# Nanobody design against an Aerococcus sanguinicola HicB antitoxin

The target was a HicB family antitoxin from a type II toxin-antitoxin system of Aerococcus sanguinicola, possibly a single domain of it. The site spanned several strands, their adjoining loops and one face of a helix.

Target sequence: MKKLIYPCLIREEDNVYYAEFPDFESCFTDGETFDEAVANAKDLLEGILVVYAKQGKDFPVASRVHGSEEARMVLLEGNLD

Starting nanobody (VHH): QVQLQESGGGLVQPGGSLRLSCAASGSSISIYQMGWYRQAPGKQRELVAAIGRYGATNYADSVKGRFTISRDNAKNTVYLQMNSLKPEDTAVYYCTALDLPDLERYWGQGTQVTVSS

Structure prediction before any mutation:
């Protein structure tokens, strides 16, 4: 079982929550609440990992990123099984 | 399911502006994350701009400050306003829709943008 954990940066702007993964190109989503953005980000991550596996691509090495006043960092696990 | 048709491409001089439109049919765009990609001859397709279901935007560094993505869910249309165009912006521009729950991505046919003297 592979443990695939990536940082997700979440910022809030005008009551919209924006979530992005620095380790994946063009990989972001949003939500009306923090929890919705996190749920959407988890779905997005799991889908991208399936695409990488199908294409035989190596999974990126997770970046070491920190939260800031402008963006909260959350570690999200994607499961392929 | 959703079908995407781009329009608004053409020939423009450096420094000029164009507005691309992407009309969707078959489904409401309100359920999709929308975006624009471009592909120049001999190059890989690259993200230009994307907009989430709730309006969050993301831009490639090369276009930030010059391009603006927007969506009008009532008209089922996504726009890309392109200002201060450069020859490097010459490419075919593709509209895309991403269905996050199913992770299905849909593409338009593309529209040519040429920036040249």

Numbering is sequential along each chain and follows no antibody scheme. All structures and binding effects here, however plausible, were computed rather than measured.

## The strand face and the helix

The first candidate combined N58K in CDR2 with L103A in CDR3, and the predicted outcome for target engagement was an improvement. The starting nanobody had no reliable placement. Now Lys58 formed a salt bridge with target Glu20 and lay against target Phe28, while Ala103 rested on Gly47 and Ile48 of the target helix. Charge pairing or a closer fit to the helix may have helped. This became the working design.

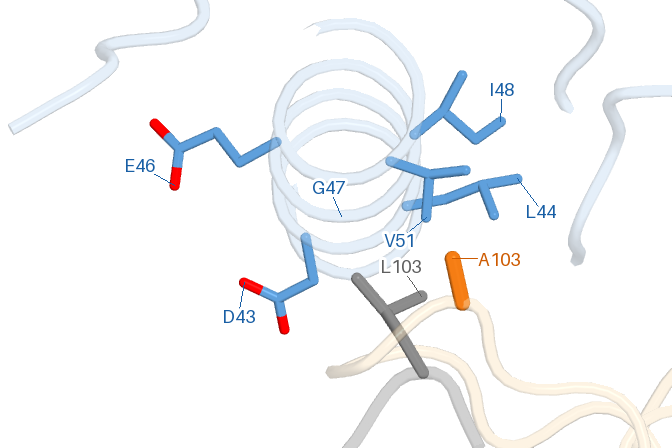
L103A beside target Leu44, Gly47 and Ile48, with the old side chain gray, the new one orange and target residues blue. These views use one predicted model apiece and draw its polar contacts as dashes; only those that persist from model to model count as bonds in the text.

Q33D with L100P probably made no real difference to predicted affinity, and neither was kept. In CDR1, Asp33 traded glutamine's packing on target Phe28 for a hydrogen bond to target Thr29, but brought a negative charge near target Asp30. Pro100 kept leucine's contact with target Leu44 and lost the one with Thr29. Gains and losses may have cancelled.

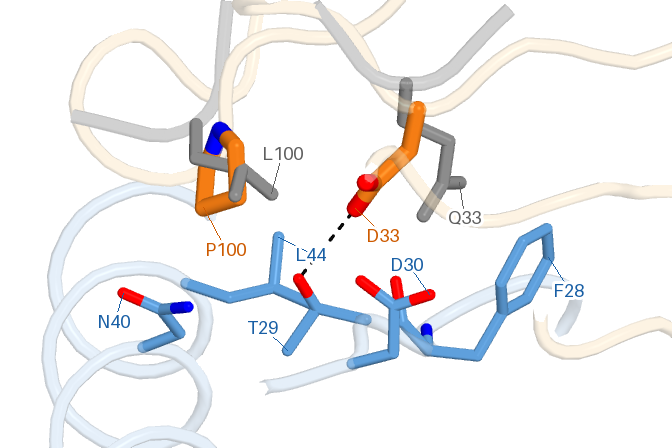
Q33D and L100P with target Phe28, Thr29, Asp30 and Leu44.

Introduced together, I31L and K58N had little effect on modelled binding and were set aside. Binder position 31 made no lasting contact with either side chain. Asn58 gave up the salt bridge to target Glu20 but hydrogen-bonded to target Tyr18 and stayed on Phe28, suggesting that the bridge was replaceable.

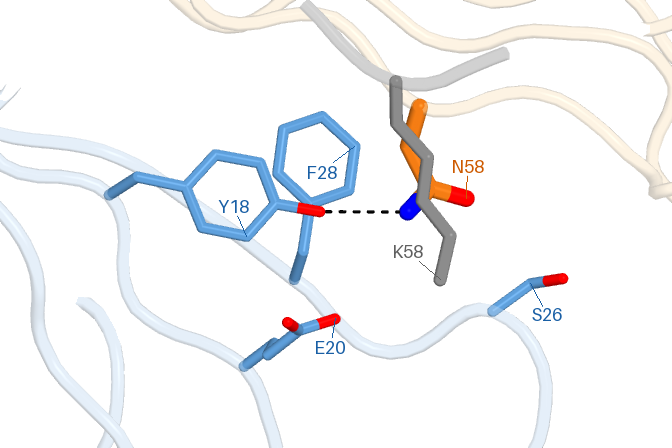
K58N with target Tyr18, Glu20 and Phe28.

The affinity of the G52I, L100I candidate was estimated to be close to that of the working design, which stayed in place. Where glycine had only grazed the target, Ile52 packed on its Tyr18, Phe28, Thr29 and Asp30. However, binder Arg53 lost its backbone hydrogen bond to target Asp30, and Ile100 held target Leu44 but not Thr29. The extra packing brought no net benefit.

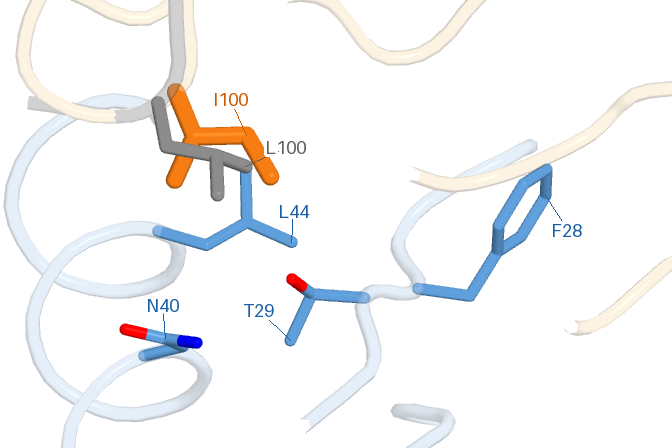
L100I with target Thr29, Asn40 and Leu44.

## CDR2 and the strand around target Asp30

The predicted outcome of G52L, Y54G, K58N and L100P together was a large loss, with no dependable binding arrangement left. Binder Tyr54 had covered target Val16, Asp30, Gly31, Glu32 and Glu36, hydrogen-bonding to Glu36 and, through its backbone, to Asp30. K58N and L100P had each appeared in a neutral candidate, so suspicion fell on the two other changes.

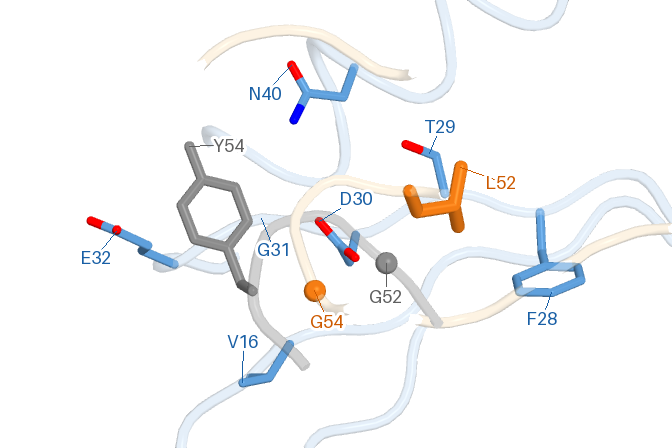
Y54G and G52L with target Val16, Phe28 and Asp30 to Glu32.

The next candidate, Q33N, R53I and Y54G, probably lost much of its predicted affinity and could not be placed reliably. Gln33 had packed on target Phe28, and the backbones of Arg53 and Tyr54 had both bonded to target Asp30. Glycine removed the ring and may have made that stretch of CDR2 too flexible.

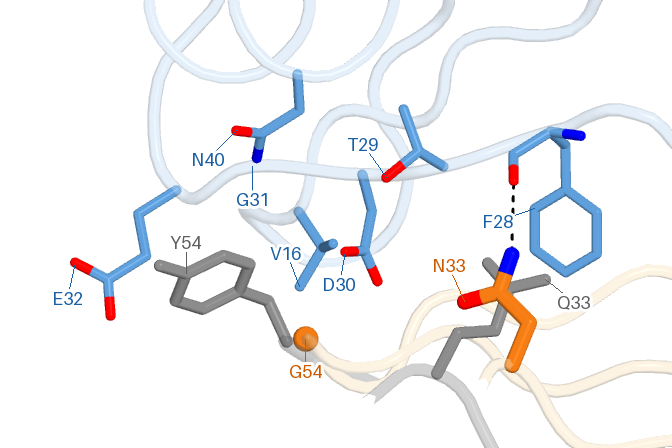
Y54G and Q33N with target Phe28 and Asp30 to Glu32.

Combining Q33N, Y54G, K58N and D102T severely impaired modelled binding, again leaving the placement uncertain. Asp102 had only brushed target Gly47 and Val51, whereas Tyr54 had made broad contact. Y54G was common to these three discarded candidates, making it the likeliest cause, although it was never tried alone.

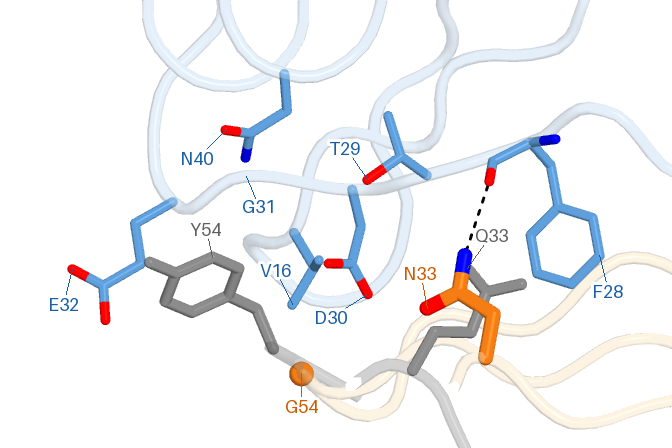
Y54G and Q33N with target Val16, Thr29, Asp30 and Glu32.

The G52A, D102T candidate's affinity was estimated to be higher than that of the working design, and both changes were carried forward. Ala52 turned glycine's light touch into packing on target Phe28, Thr29 and Asp30. Thr102 skimmed target Gly47 and Val51 just as aspartate had. Filling a small gap or shedding a negative charge near an acidic surface could have helped.

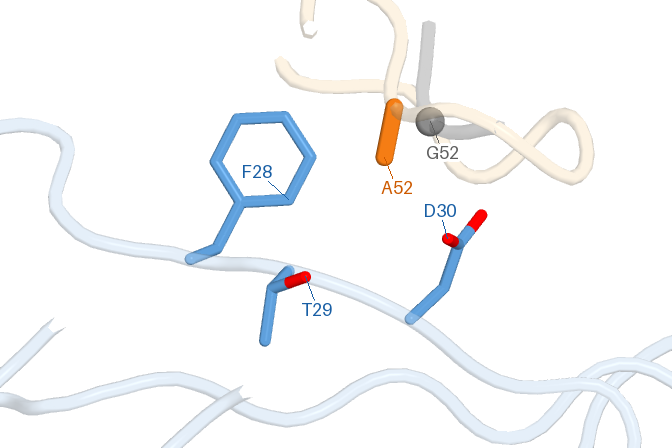
G52A with target Phe28, Thr29 and Asp30.

## The three loops across strand and helix

For Q33N, A52G, L100G and P101R, the predicted outcome was an improvement, and this became the working design. Asn33 kept glutamine's packing on target Phe28 and its hydrogen bond to that backbone, and added packing and a hydrogen bond with target Thr29. The restored Gly52 and the new Gly100 made only light contact, while Arg101, like proline, grazed target Asp43 and Gly47.

Elsewhere, framework Tyr37 gained a hydrogen bond to target Ser26 and framework Arg45 a salt bridge with target Glu25. Binder Ala56 reached target Val16, and Lys58 left target Phe28. Smaller side chains may have let the nanobody reseat, but no single change could be credited.

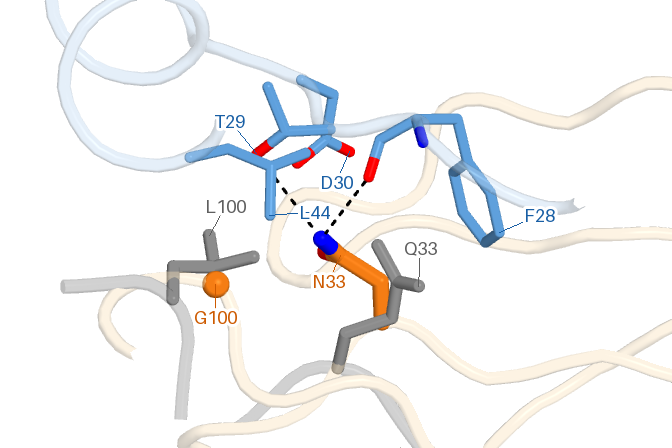
Q33N and L100G with target Phe28, Thr29 and Leu44.

N33V, Y54D, G100S and A103G probably caused a large drop in predicted affinity and were not kept. Val33 retained packing but lost asparagine's hydrogen bonds. Asp54 replaced a ring with a negative charge close to target Asp30, Glu32 and Glu36, where repulsion was likely. Gly103 loosened the contact with target Gly47 and Ile48. A new backbone hydrogen bond from Ser100 to target Leu44 evidently did not compensate.

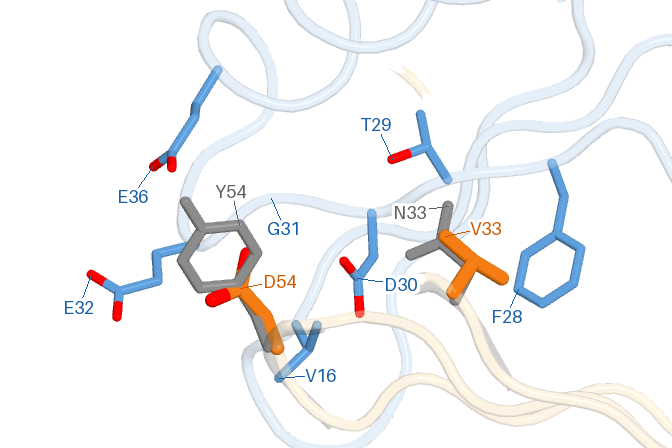
Y54D and N33V with target Phe28, Thr29, Asp30, Glu32 and Glu36.

Introducing I51Y, Y54W and R105D improved modelled binding, and all three entered the working design. Trp54 kept tyrosine's backbone bond to target Asp30 and its cover of Asp30 to Glu32, but packed on target Asn40 in place of Glu36. Tyr51 lost isoleucine's faint contact with target Phe28, and Asp105 lost arginine's hydrogen bond to the target Ser26 backbone. Binder Ala50 gained packing on target Tyr18, and Lys58 on target Arg11. The larger ring was a plausible contributor, though not an isolated one.

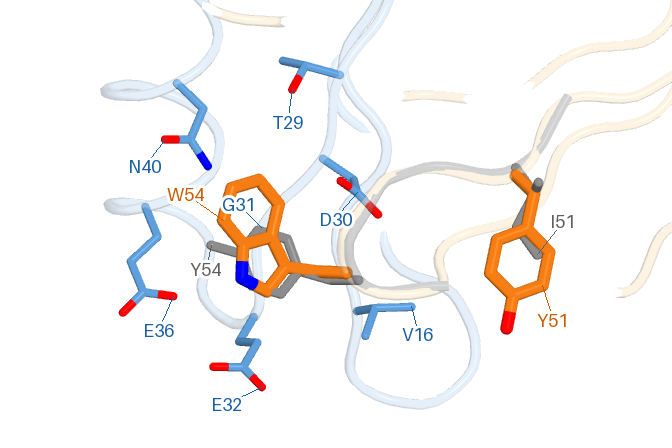
Y54W and I51Y with target Asp30, Gly31, Glu32 and Asn40.

## The CDR2 turn and its flanks

The G52L, R53I candidate's affinity was estimated to be far below that of the working design, with no reliable placement. Gly52 had lain lightly against target Asp30, to which the Arg53 backbone had bonded. Isoleucine has the same backbone groups, so the contacts did not explain the loss, and bulk at 52 had been tolerated with G52I. A distorted turn was one possibility.

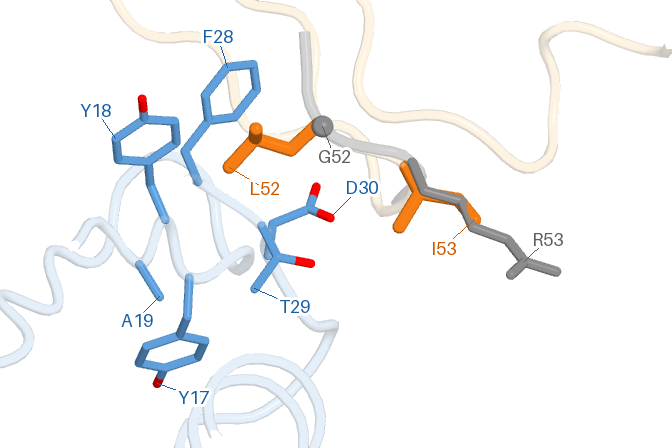
R53I and G52L laid onto the working design's pose, near target Tyr18, Phe28 and Asp30.

The predicted outcome of G35W with G52R was a large loss, and the model found no convincing complex. The two binder glycines had sat just off target Phe28 and Asp30, respectively. Two large side chains at once probably crowded this face, even though arginine could in principle pair with aspartate.

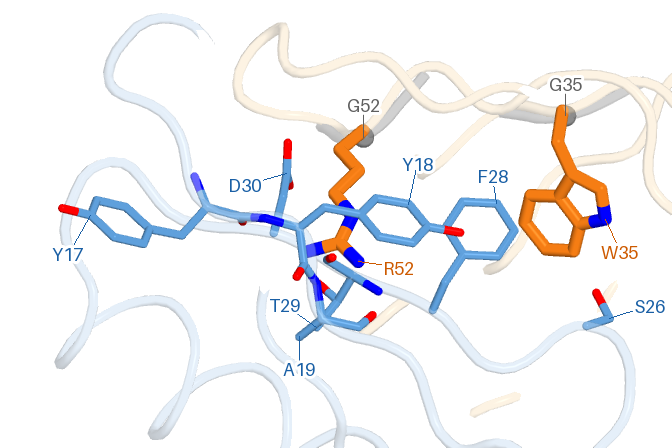
G52R and G35W laid onto the working design's pose, near target Tyr18, Phe28 and Asp30.

A103M with D105S probably meant a steep fall in predicted affinity. Alanine had fitted against target Gly47 and Ile48, whereas Met103 lay on Leu44 and Gly47. Ser105 lost aspartate's slight contact with target Ser26. Binder Gly100 also lost a backbone hydrogen bond that it made with target Leu44 in the working design, suggesting that methionine had displaced CDR3.

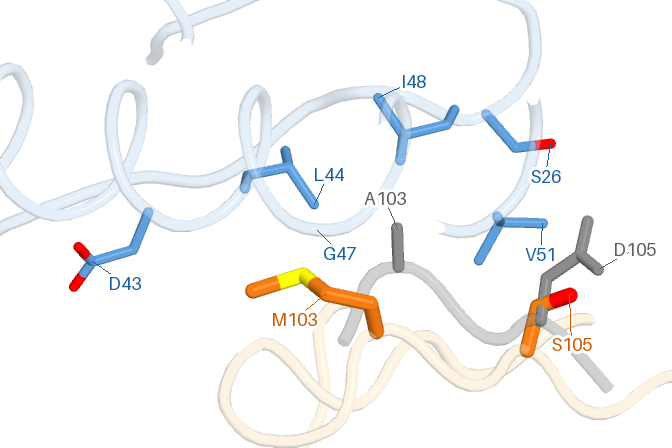
A103M and D105S with target Ser26, Leu44, Gly47 and Ile48.

Together, R53I and W54G greatly impaired modelled binding and left no trustworthy placement. Both original residues had bonded to target Asp30 through their backbones, and Trp54 had also covered target Gly31, Glu32 and Asn40. The result matched the earlier candidates with isoleucine at 53 or glycine at 54.

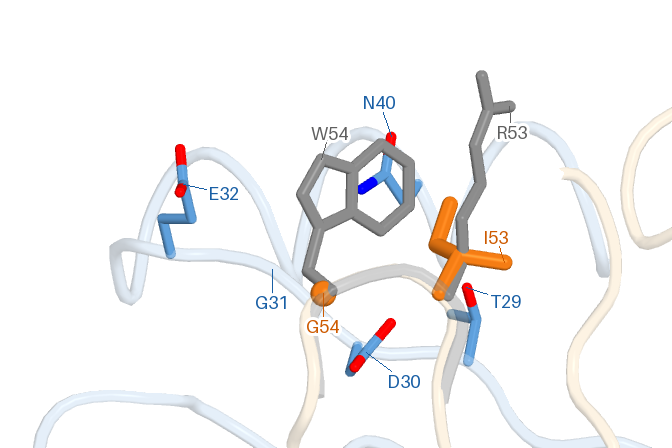
W54G and R53I laid onto the working design's pose, near target Asp30 to Glu32 and Asn40.

The R53Y, K58M candidate's affinity was estimated to be far lower than that of the working design, and its placement was uncertain. Lys58 had packed on target Arg11 and Tyr18 and paired with target Glu20, a bridge that methionine cannot form. Since losing that bridge had been tolerated with K58N, replacing Arg53 may have mattered more. Both changes removed positive charge facing a largely acidic site.

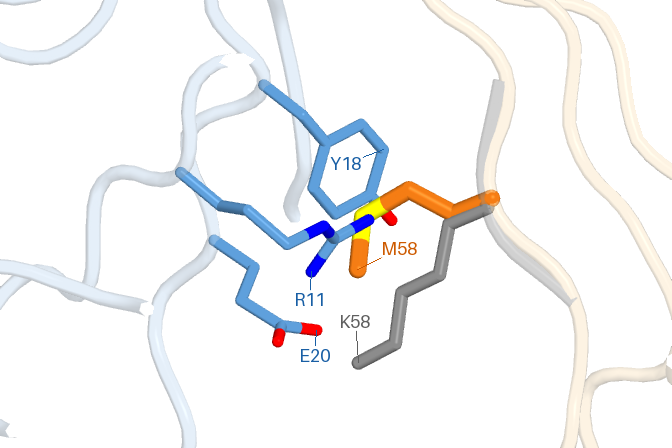
K58M laid onto the working design's pose, near target Arg11, Tyr18 and Glu20.

## The whole interface

The best design was the working design reached with I51Y, Y54W and R105D, which also carried Q33N, N58K, L100G, P101R, D102T and L103A. Its interface was confidently modelled, and its predicted binding was far better than that of the start.

Final sequence: QVQLQESGGGLVQPGGSLRLSCAASGSSISIYNMGWYRQAPGKQRELVAAYGRWGATKYADSVKGRFTISRDNAKNTVYLQMNSLKPEDTAVYYCTALDGRTAEDYWGQGTQVTVSS

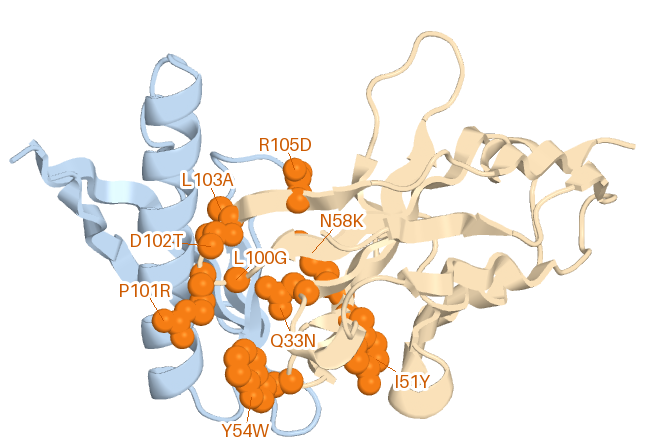
The final complex, with the target pale blue, the binder pale orange and side chains that differ from the start as orange spheres.

The predictions favored a CDR2 turn whose backbone, from binder positions 53 to 56, hydrogen-bonded to target Asp30, with tryptophan or tyrosine at 54 and arginine retained at 53. They favored glycine or alanine at 52, and Asn33 bonding to target Phe28 and Thr29. Binder Lys58 and Arg45 met target Glu20 and Glu25, although asparagine could serve at 58 in an earlier design. On the target helix, Leu98 and the Gly100 backbone engaged Leu44, and Ala103 fitted against Gly47 and Ile48.

The predictions argued against glycine or aspartate at binder position 54, replacing Arg53, leucine at 52, large side chains at 35 and 52 together, and glycine or methionine at 103. Each of these was seen only alongside other changes, so the evidence was strongest where the pattern recurred, at 53 and 54.